# A minibinder against CasB/Cse2

The surface covered by this binder was mostly helical, with a hydrophobic patch bordered by arginines and a lysine. It belonged to the CRISPR type I-E protein CasB/Cse2 of Mobiluncus mulieris. All structures and binding changes here came from a model's predictions, not from measurements.

Target sequence: MSKDEPWKTLVSEVLRRRNEKNYRSTLAALKRGRSTYTENAAYPFVLPYSEGVPEKALLRGVSLIADFPEIPQVEKGEDEEKKPVYTPLGESFALTSKSLAYTRGAKIEFDKPDAIAQRLRFLPNLGLENAALTLRSILKFVEKYNHPIDWYQLVQLLTHWGKGVSVSSQKSRNRVLHDYYVNLRPYSSDNSNETPNGEEK

Starting binder, 85 residues: HEDEAREIAAVQQLLSMIREAFGSGSHNPGETAEDLLFLIETNPYLSPETKQYFRDLIQENAEDHQEDRRDMELEQQDQHEEDHH

Computed backbone of the complex, before any changes:
């Protein structure tokens, strides 16, 4: 289990236990992984799982899981071909933007970015610590509108920041924006909407 | 183009300042917030929309800081109860 990717084991345990009464003390320590000034409280629970990933990135990612217990993990689905399907992180942010627009009675206009798009605009240019802060701010909207996310994708995204600049890191950062804008299409009340896959059945 | 690059640079600096101001366990979070708001409002490179984002972000971080202090105080109370038993 731990030989493949120990950080995934940690994420799975925190997701399972973050709402348990007997985990409250550990959860409080995990929340301290948010800041360089308090992160040492999280070391006993996080660093044993950090092989193969940057320690700071894992501390920041797990602190977000701990801070947002009301944001559920998106469930793996299967399509008709029995392939695993799960919602991309950028799609979850796009769904959140749609909820924000709906509650304001507004249409999404691509040349007038909403609060989520404004935060995402800066994200690819940020270092790890500023990216984590920015994602935290986006997650407050996600929580408000009750959208699930793939927490494994979020933690994995942060680990790419921790590895420095690379082609792989840049592709991962841009994938969030790509998936956001591809999925930002407004829903139509008539018969014409364009689904992401283009198949209507 | 030049204005966008200047805005991005300002955003990166201000994000770092917010993290340092609220991540250090500041004992004057209200005074810290006022200092940061002044820097945001007087920054010539930020669009009005970006200034509003930072106003909200400062409020979010001040609330998070206050919540973290309360959680730490409750943790200390729970530790004393455990040590008694």
């Amino acid at each position: 289990m731990s030989k493949d990717e120990p950080w995934k084991t940690l994420v799975s345990e925190v997701l399972r236990r973050r709402n348990e009464k007997n985990y409250r003390s550990t959860l409080a320590a995990l929340k301290r992984g948010r800041s360089t000034y308090t992160e040492n409280a999280a070391y006993p629970f996080v660093l044993p799982y950090s092989e193969g990933v940057p320690e700071k990135a894992l501390l920041r990612g797990v602190s977000l899981i701990a801070d947002f217990p009301e944001i559920p993990q998106v469930e793996k689905g299967e399509d008709e071909e029995k392939k695993p399907v799960y919602t991309p992180l950028g799609e979850s942010f796009a769904l959140t933007s749609k909820s924000l627009a709906y509650t304001r009675g507004a249409k999404i206009e691509f040349d007038k970015p909403d609060a989520i798009a404004q935060r995402l605009r800066f994200l690819p240019n940020l270092g790890l610590e500023n990216a984590a802060l920015t994602l935290r701010s986006i997650l407050k909207f996600v929580e408000k509108y009750n959208h699930p996310i793939d927490w494994y994708q979020l933690v994995q995204l942060l680990t790419h920041w921790g590895k420095g600049v690379s082609v792989s890191s840049q592709k991962s950062r841009n994938r969030v924006l790509h998936d956001y804008y591809v999925n930002l299409r407004p829903y139509s009340s008539d018969n014409s909407n364009e689904t992401p896959n283009g198949e209507e059945k | 183009h030049e204005d966008e690059a200047r805005e991005i640079a300002a955003v990166q600096q201000l994000l770092s300042m917010i993290r340092e101001a609220f991540g250090s366990g500041s004992h004057n979070p209200g005074e810290t917030a006022e200092d940061l708001l002044f820097l945001i409002e007087t920054n010539p490179y930020l669009s009005p929309e970006t200034k509003q984002y930072f106003r909200d972000l400062i409020q979010e971080n001040a609330e998070d800081h206050q919540e973290d202090r309360r959680d730490m105080e409750l943790e200390q109370q729970d530790q004393h109860e455990e040590d008694h038993h």

Binder helix 1 lay across target Phe122, Leu126 and Asn130 and reached target Tyr37. Binder helix 3 ran from target Phe122 toward the basic target residues Arg34, Arg136 and Lys140. Each mutant was made from, and compared with, the current lead, initially the starting design.

## Around target Phe122

The mutant with E4W, I18W and E49T was predicted to be strongly deleterious. In binder helix 1, Trp4 packed on target Arg121 and Phe122 but gave up Glu4's salt bridge to that arginine, while Trp18 filled in against target Leu133. Thr49, in helix 3, remained peripheral. Binder Asp64 also lost its salt bridge to target Arg34. The added bulk apparently did not compensate, though no single edit could be blamed.

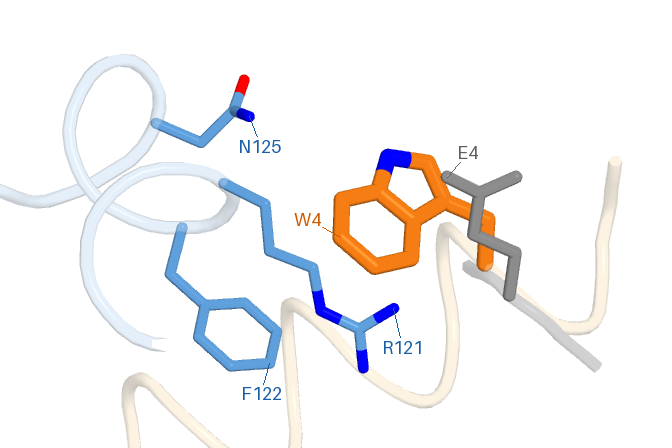
E4W beside target Arg121, Phe122 and Asn125, with the old side chain gray, the new one orange and target residues blue. Dashes in these pictures mark polar contacts in a single prediction; a bond that most other predictions lack is treated as absent in the text.

Combining Q12K, I18T and Y53F was predicted to be neutral, so the current lead stayed. Binder Lys12 exchanged packing on target Leu126 for packing and a hydrogen bond at target Asn125, and Thr18 made no lasting contact. In helix 3, Phe53 packed on target Arg119 and Phe122 as the tyrosine had, suggesting that the hydroxyl was dispensable.

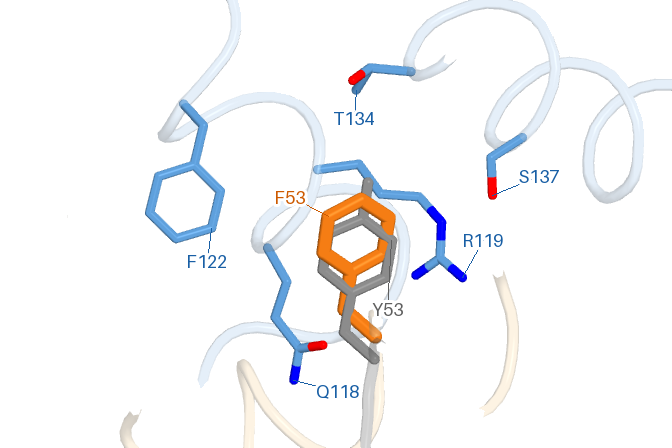
Y53F near target Gln118, Arg119 and Phe122.

## Binder helix 3 and the basic rim

With L57D, M72R and E75H, all in helix 3, the binder was far less likely to bind, by the model. Originally, binder Leu57 grazed target Ser137, Met72 packed on target Arg32 and Glu75 hydrogen-bonded to target Ser25. The mutant could not be placed reliably, so repulsion between the new arginine and target Arg32 was only a possible explanation.

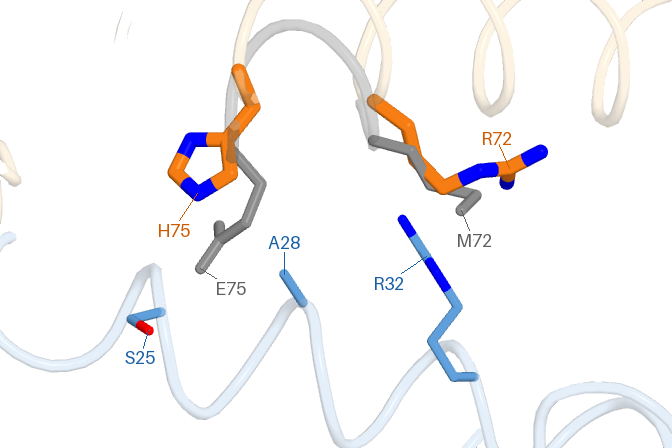
E75H and M72R laid onto the earlier design's pose, near target Ser25, Ala28 and Arg32.

S16E, E20K and E60L together were predicted to destabilize the complex greatly. In helix 1, binder Glu16 lost the serine's hydrogen bond to target Asn130, and Lys20 still packed on target Tyr37 but no longer hydrogen-bonded to it. In helix 3, Leu60 packed on target Arg136 and Lys140, forfeiting the glutamate's salt bridge to target Arg119 and hydrogen bond to target Ser137. Each edit removed a polar interaction, and these losses may have added up.

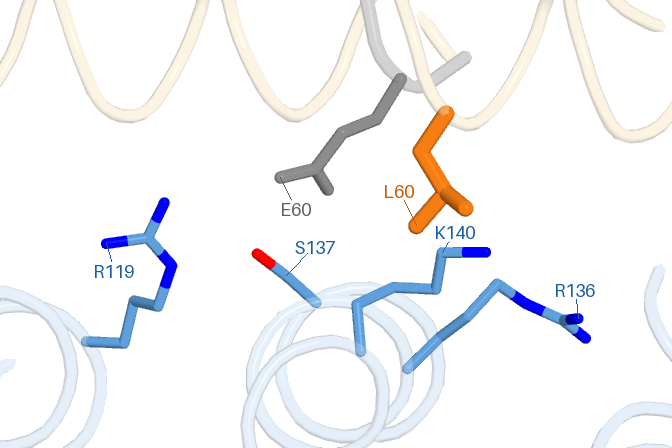
E60L among target Arg119, Arg136, Ser137 and Lys140.

## Binder helix 1 over target Leu126 and Asn130

The mutant carrying E4P, L15Q and N28H was predicted to be highly deleterious. Binder Glu4 had paired with target Arg121, Leu15 had packed on target Leu126 and Asn130, and the loop residue Asn28 had no stable contact. No dependable pose emerged, but placing a polar amide against the target's leucine plausibly carried a cost.

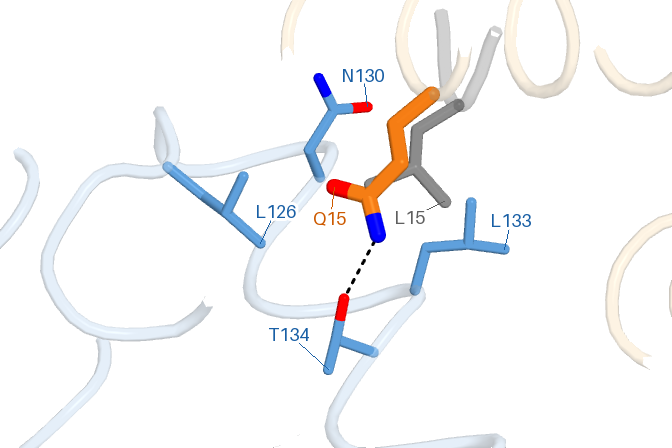
L15Q near target Leu126, Asn130 and Leu133.

L15W, S24M and M72E likewise made the design much less likely to bind, by the model. The binder's position was again uncertain, leaving unknown the fate of its packing on target Leu126 (from position 15), Tyr37 (from 24) and Arg32 (from 72). Tryptophan is hydrophobic but far larger than leucine, so position 15 may have required the right size as well as a nonpolar side chain.

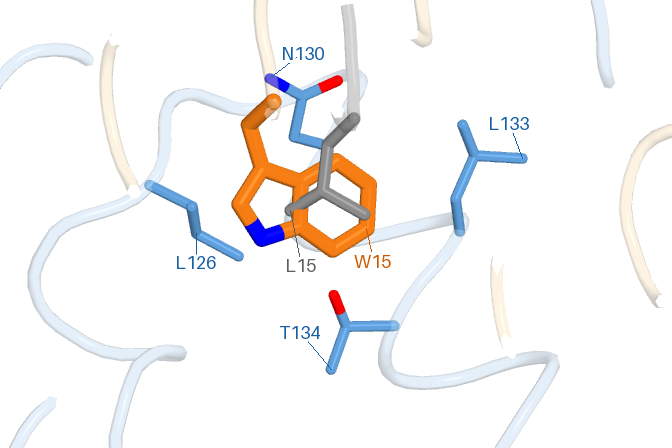
L15W beside target Leu126, Asn130 and Thr134.

A large destabilization was predicted for R19Q, S24E and L57E. Binder Arg19 had stretched along target Glu129 and Leu133 and hydrogen-bonded to target Asn130. Glutamine offered less reach and no positive charge, while the other edits put acids near target Tyr37 and Ser137. Without a trustworthy pose, the cause remained open.

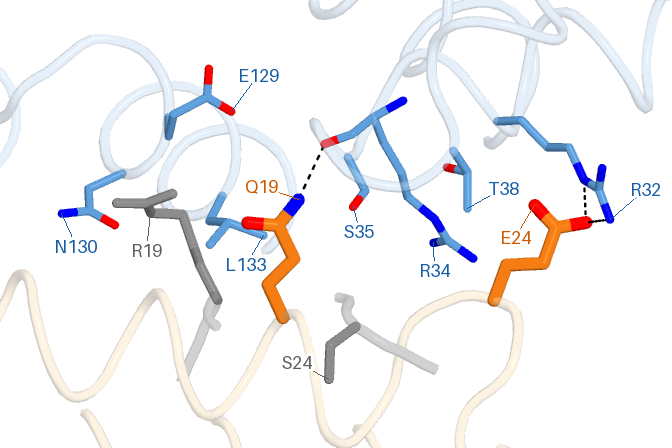
R19Q and S24E near target Ser35, Glu129, Asn130 and Leu133.

## The middle of binder helix 3

The mutant with L57E, N61V and E75L was predicted to be deleterious. Binder Glu57, unlike the leucine, formed a salt bridge to target Arg119 and a hydrogen bond to target Ser137. Val61 only brushed target Leu133, as the asparagine had, and Leu75 traded a hydrogen bond to target Ser25 for packing on target Ala28. These contacts did not explain the decline, although shielding a charge from water can cost more than its new bonds repay.

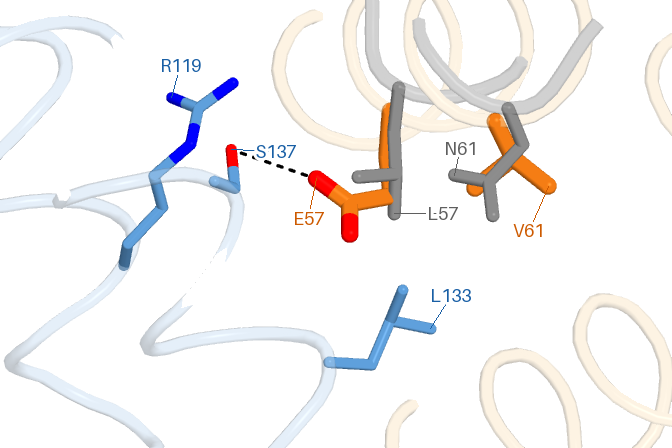
L57E and N61V near target Arg119, Leu133 and Ser137.

E4P, S24K and E60V were jointly predicted to be very deleterious. Binder Pro4 lost the link to target Arg121, whereas Lys24 preserved packing on target Tyr37. Val60 packed on target Lys140 but could not bond to target Arg119 or Ser137. As with leucine, a nonpolar residue at position 60 seemed poorly suited to these basic surroundings.

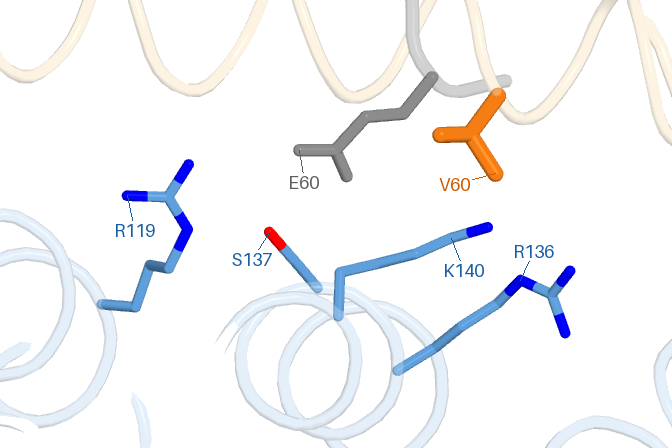
E60V among target Arg119, Ser137 and Lys140.

## Binder position 12 and its surroundings

Introducing Q12M, D68E and E75D was predicted to destabilize the complex. Binder Met12 kept the backbone hydrogen bond to target Asn130 but lost packing on target Leu126. In helix 3, Glu68 lost the aspartate's salt bridge to target Arg34, while Asp75 paired with target Arg32 in place of the bond to target Ser25. Conserving charge had not conserved the contacts.

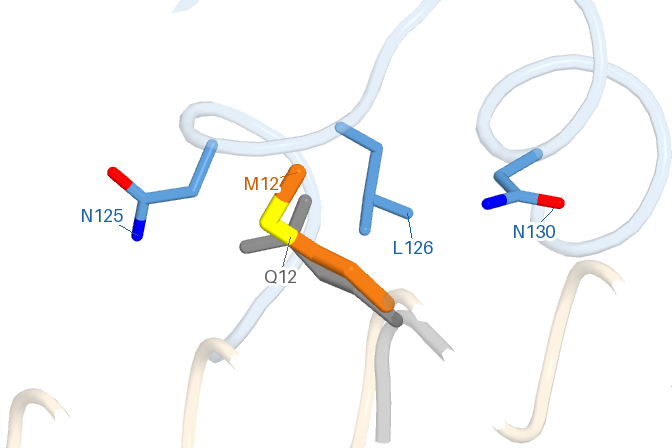
Q12M near target Asn125, Leu126 and Asn130.

The mutant with E7P, Q12S and E49T was less likely to bind, by the model. Binder Pro7 gave up a salt bridge to target Arg121, and proline can also distort a helix. The short Ser12 retained the backbone bond to target Asn130 but no longer packed on target Leu126. Binder Thr49 gained packing on target Gln118, seemingly too little to offset these losses.

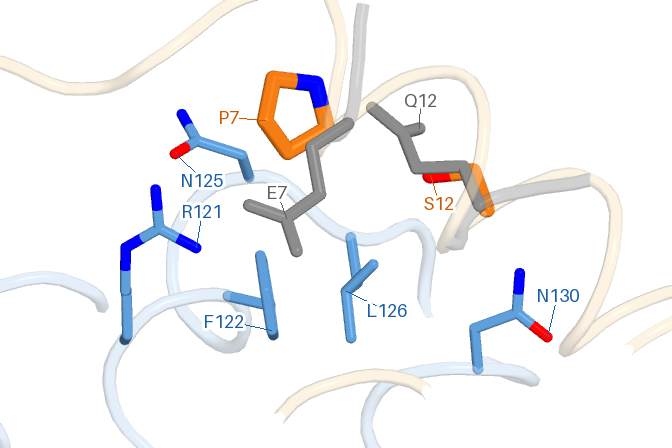
Q12S and E7P near target Arg121, Leu126 and Asn130.

E4P, Q12E and Y53F were predicted to be beneficial, and this mutant became the current lead. Binder Glu12 kept the glutamine's contacts, including packing on target Leu126, and added hydrogen bonds to target Asn130 and the backbone of target Gly127. Pro4 lost the salt bridge to target Arg121, evidently a tolerable loss. Binder Phe53 still packed on target Arg119, though it and Ile8 lost packing on target Phe122. Glu12 plausibly helped, but glutamine had made similar bonds in poorer mutants, so the credit was uncertain.

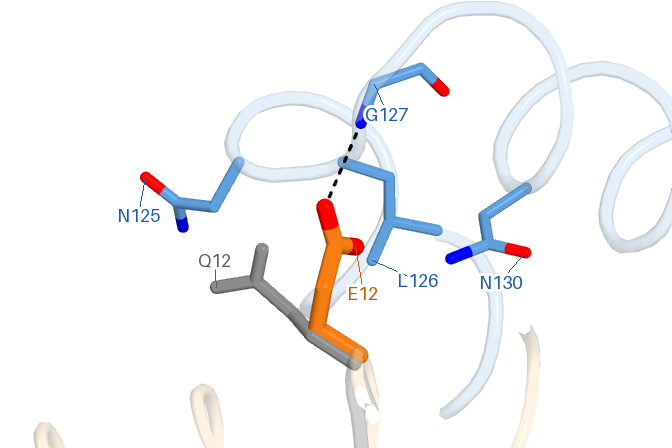
Q12E beside target Leu126, Gly127 and Asn130.

## Along target Arg119, Arg136 and Lys140

The helix 3 edits F53L, D56E and E60V were predicted to destabilize the complex severely. Binder Leu53 packed on target Gln118 as well as Arg119, and the longer Glu56 reached that arginine to form a salt bridge. Val60 stayed against target Lys140 but lost the hydrogen bond to target Ser137. Removing the aromatic ring or the acid at position 60 may have outweighed the gains.

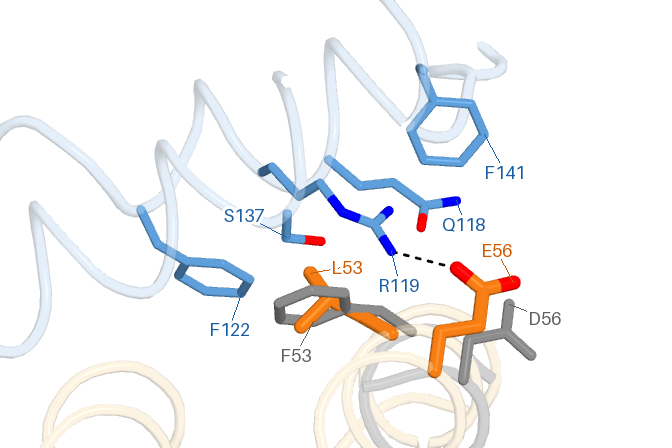
F53L and D56E near target Gln118, Arg119 and Phe122.

D56H, E60D and N61E were predicted to stabilize the complex, and were carried into the current lead. Binder His56, like the aspartate, hardly met target Arg119. Asp60 lost the bond to target Ser137 but kept a negative charge against target Lys140. Glu61 turned a marginal position into one that packed on target Leu133 and formed salt bridges with target Arg34 and Arg136. Elsewhere, binder Ile8 regained target Phe122 and Glu49 packed on target Gln118, while Asp68 released target Arg34. Glu61 was the likeliest contributor, though it was never tested alone.

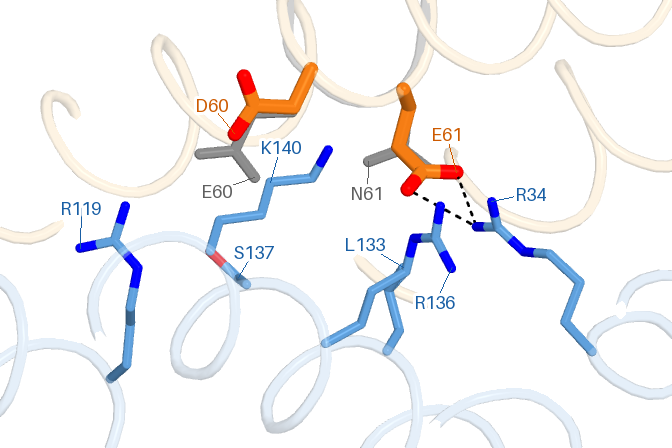
E60D and N61E among target Arg34, Leu133, Arg136 and Lys140.

The mutant with G23E, F53L and D64E was predicted to be strongly deleterious. In helix 1, binder Glu23 packed on target Ser35 and Tyr37, which glycine had only skimmed, and hydrogen-bonded to the serine. Leu53 spread across target Gln118, Arg119 and Phe122. Binder Glu64 kept its salt bridge to target Lys140 but switched from target Arg136 to Arg34, and Glu61 also lost target Arg136. Leaving that arginine without these partners may have been costly.

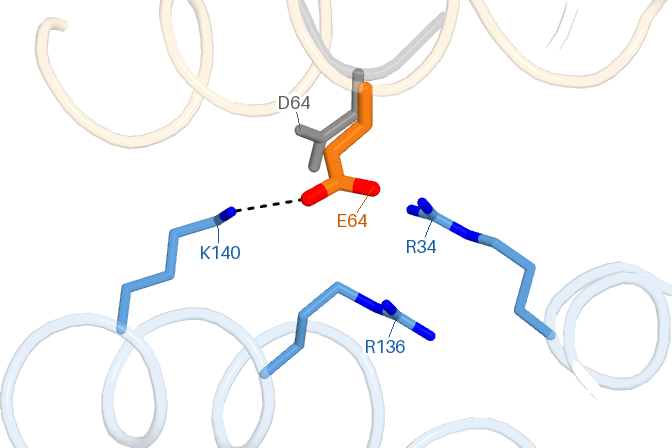
D64E near target Arg34, Arg136 and Lys140.

## What the target wants from a binder

The best design carried E4P, Q12E, Y53F, D56H, E60D and N61E. It was more likely to bind than the start, by the model, and its interface was predicted with confidence.

Final binder: HEDPAREIAAVEQLLSMIREAFGSGSHNPGETAEDLLFLIETNPYLSPETKQFFRHLIQDEAEDHQEDRRDMELEQQDQHEEDHH

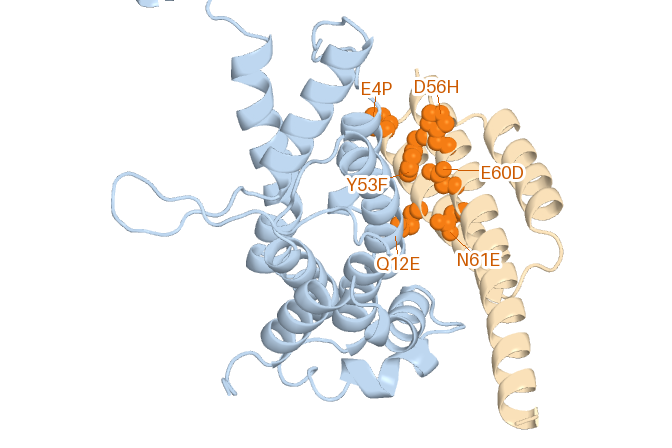
The whole final complex, with the target pale blue, the binder pale orange and side chains that differ from the start as orange spheres.

Because edits always came in groups, preferences at single positions were inferences. On binder helix 1, the predictions favored leucine at 15 and a glutamate or glutamine at 12 against target Leu126 and Asn130. They also favored keeping binder Ser16 and Arg19 at target Asn130, Glu20 at target Tyr37 and Glu7 at target Arg121. Binder Ile8 and Val11, never edited, covered target Phe122.

On helix 3, the predictions favored an aromatic ring at 53 against target Arg119 and leucine at 57 against target Leu133. Above all, they favored acids at binder positions 60, 61 and 64, facing target Arg34, Arg136 and Lys140.

The predictions argued against polar or oversized residues at binder position 15, leucine at 53, acids at 57 and nonpolar residues at 60. Extra contacts alone were a poor guide, since several mutants gained them and were still predicted to bind less well.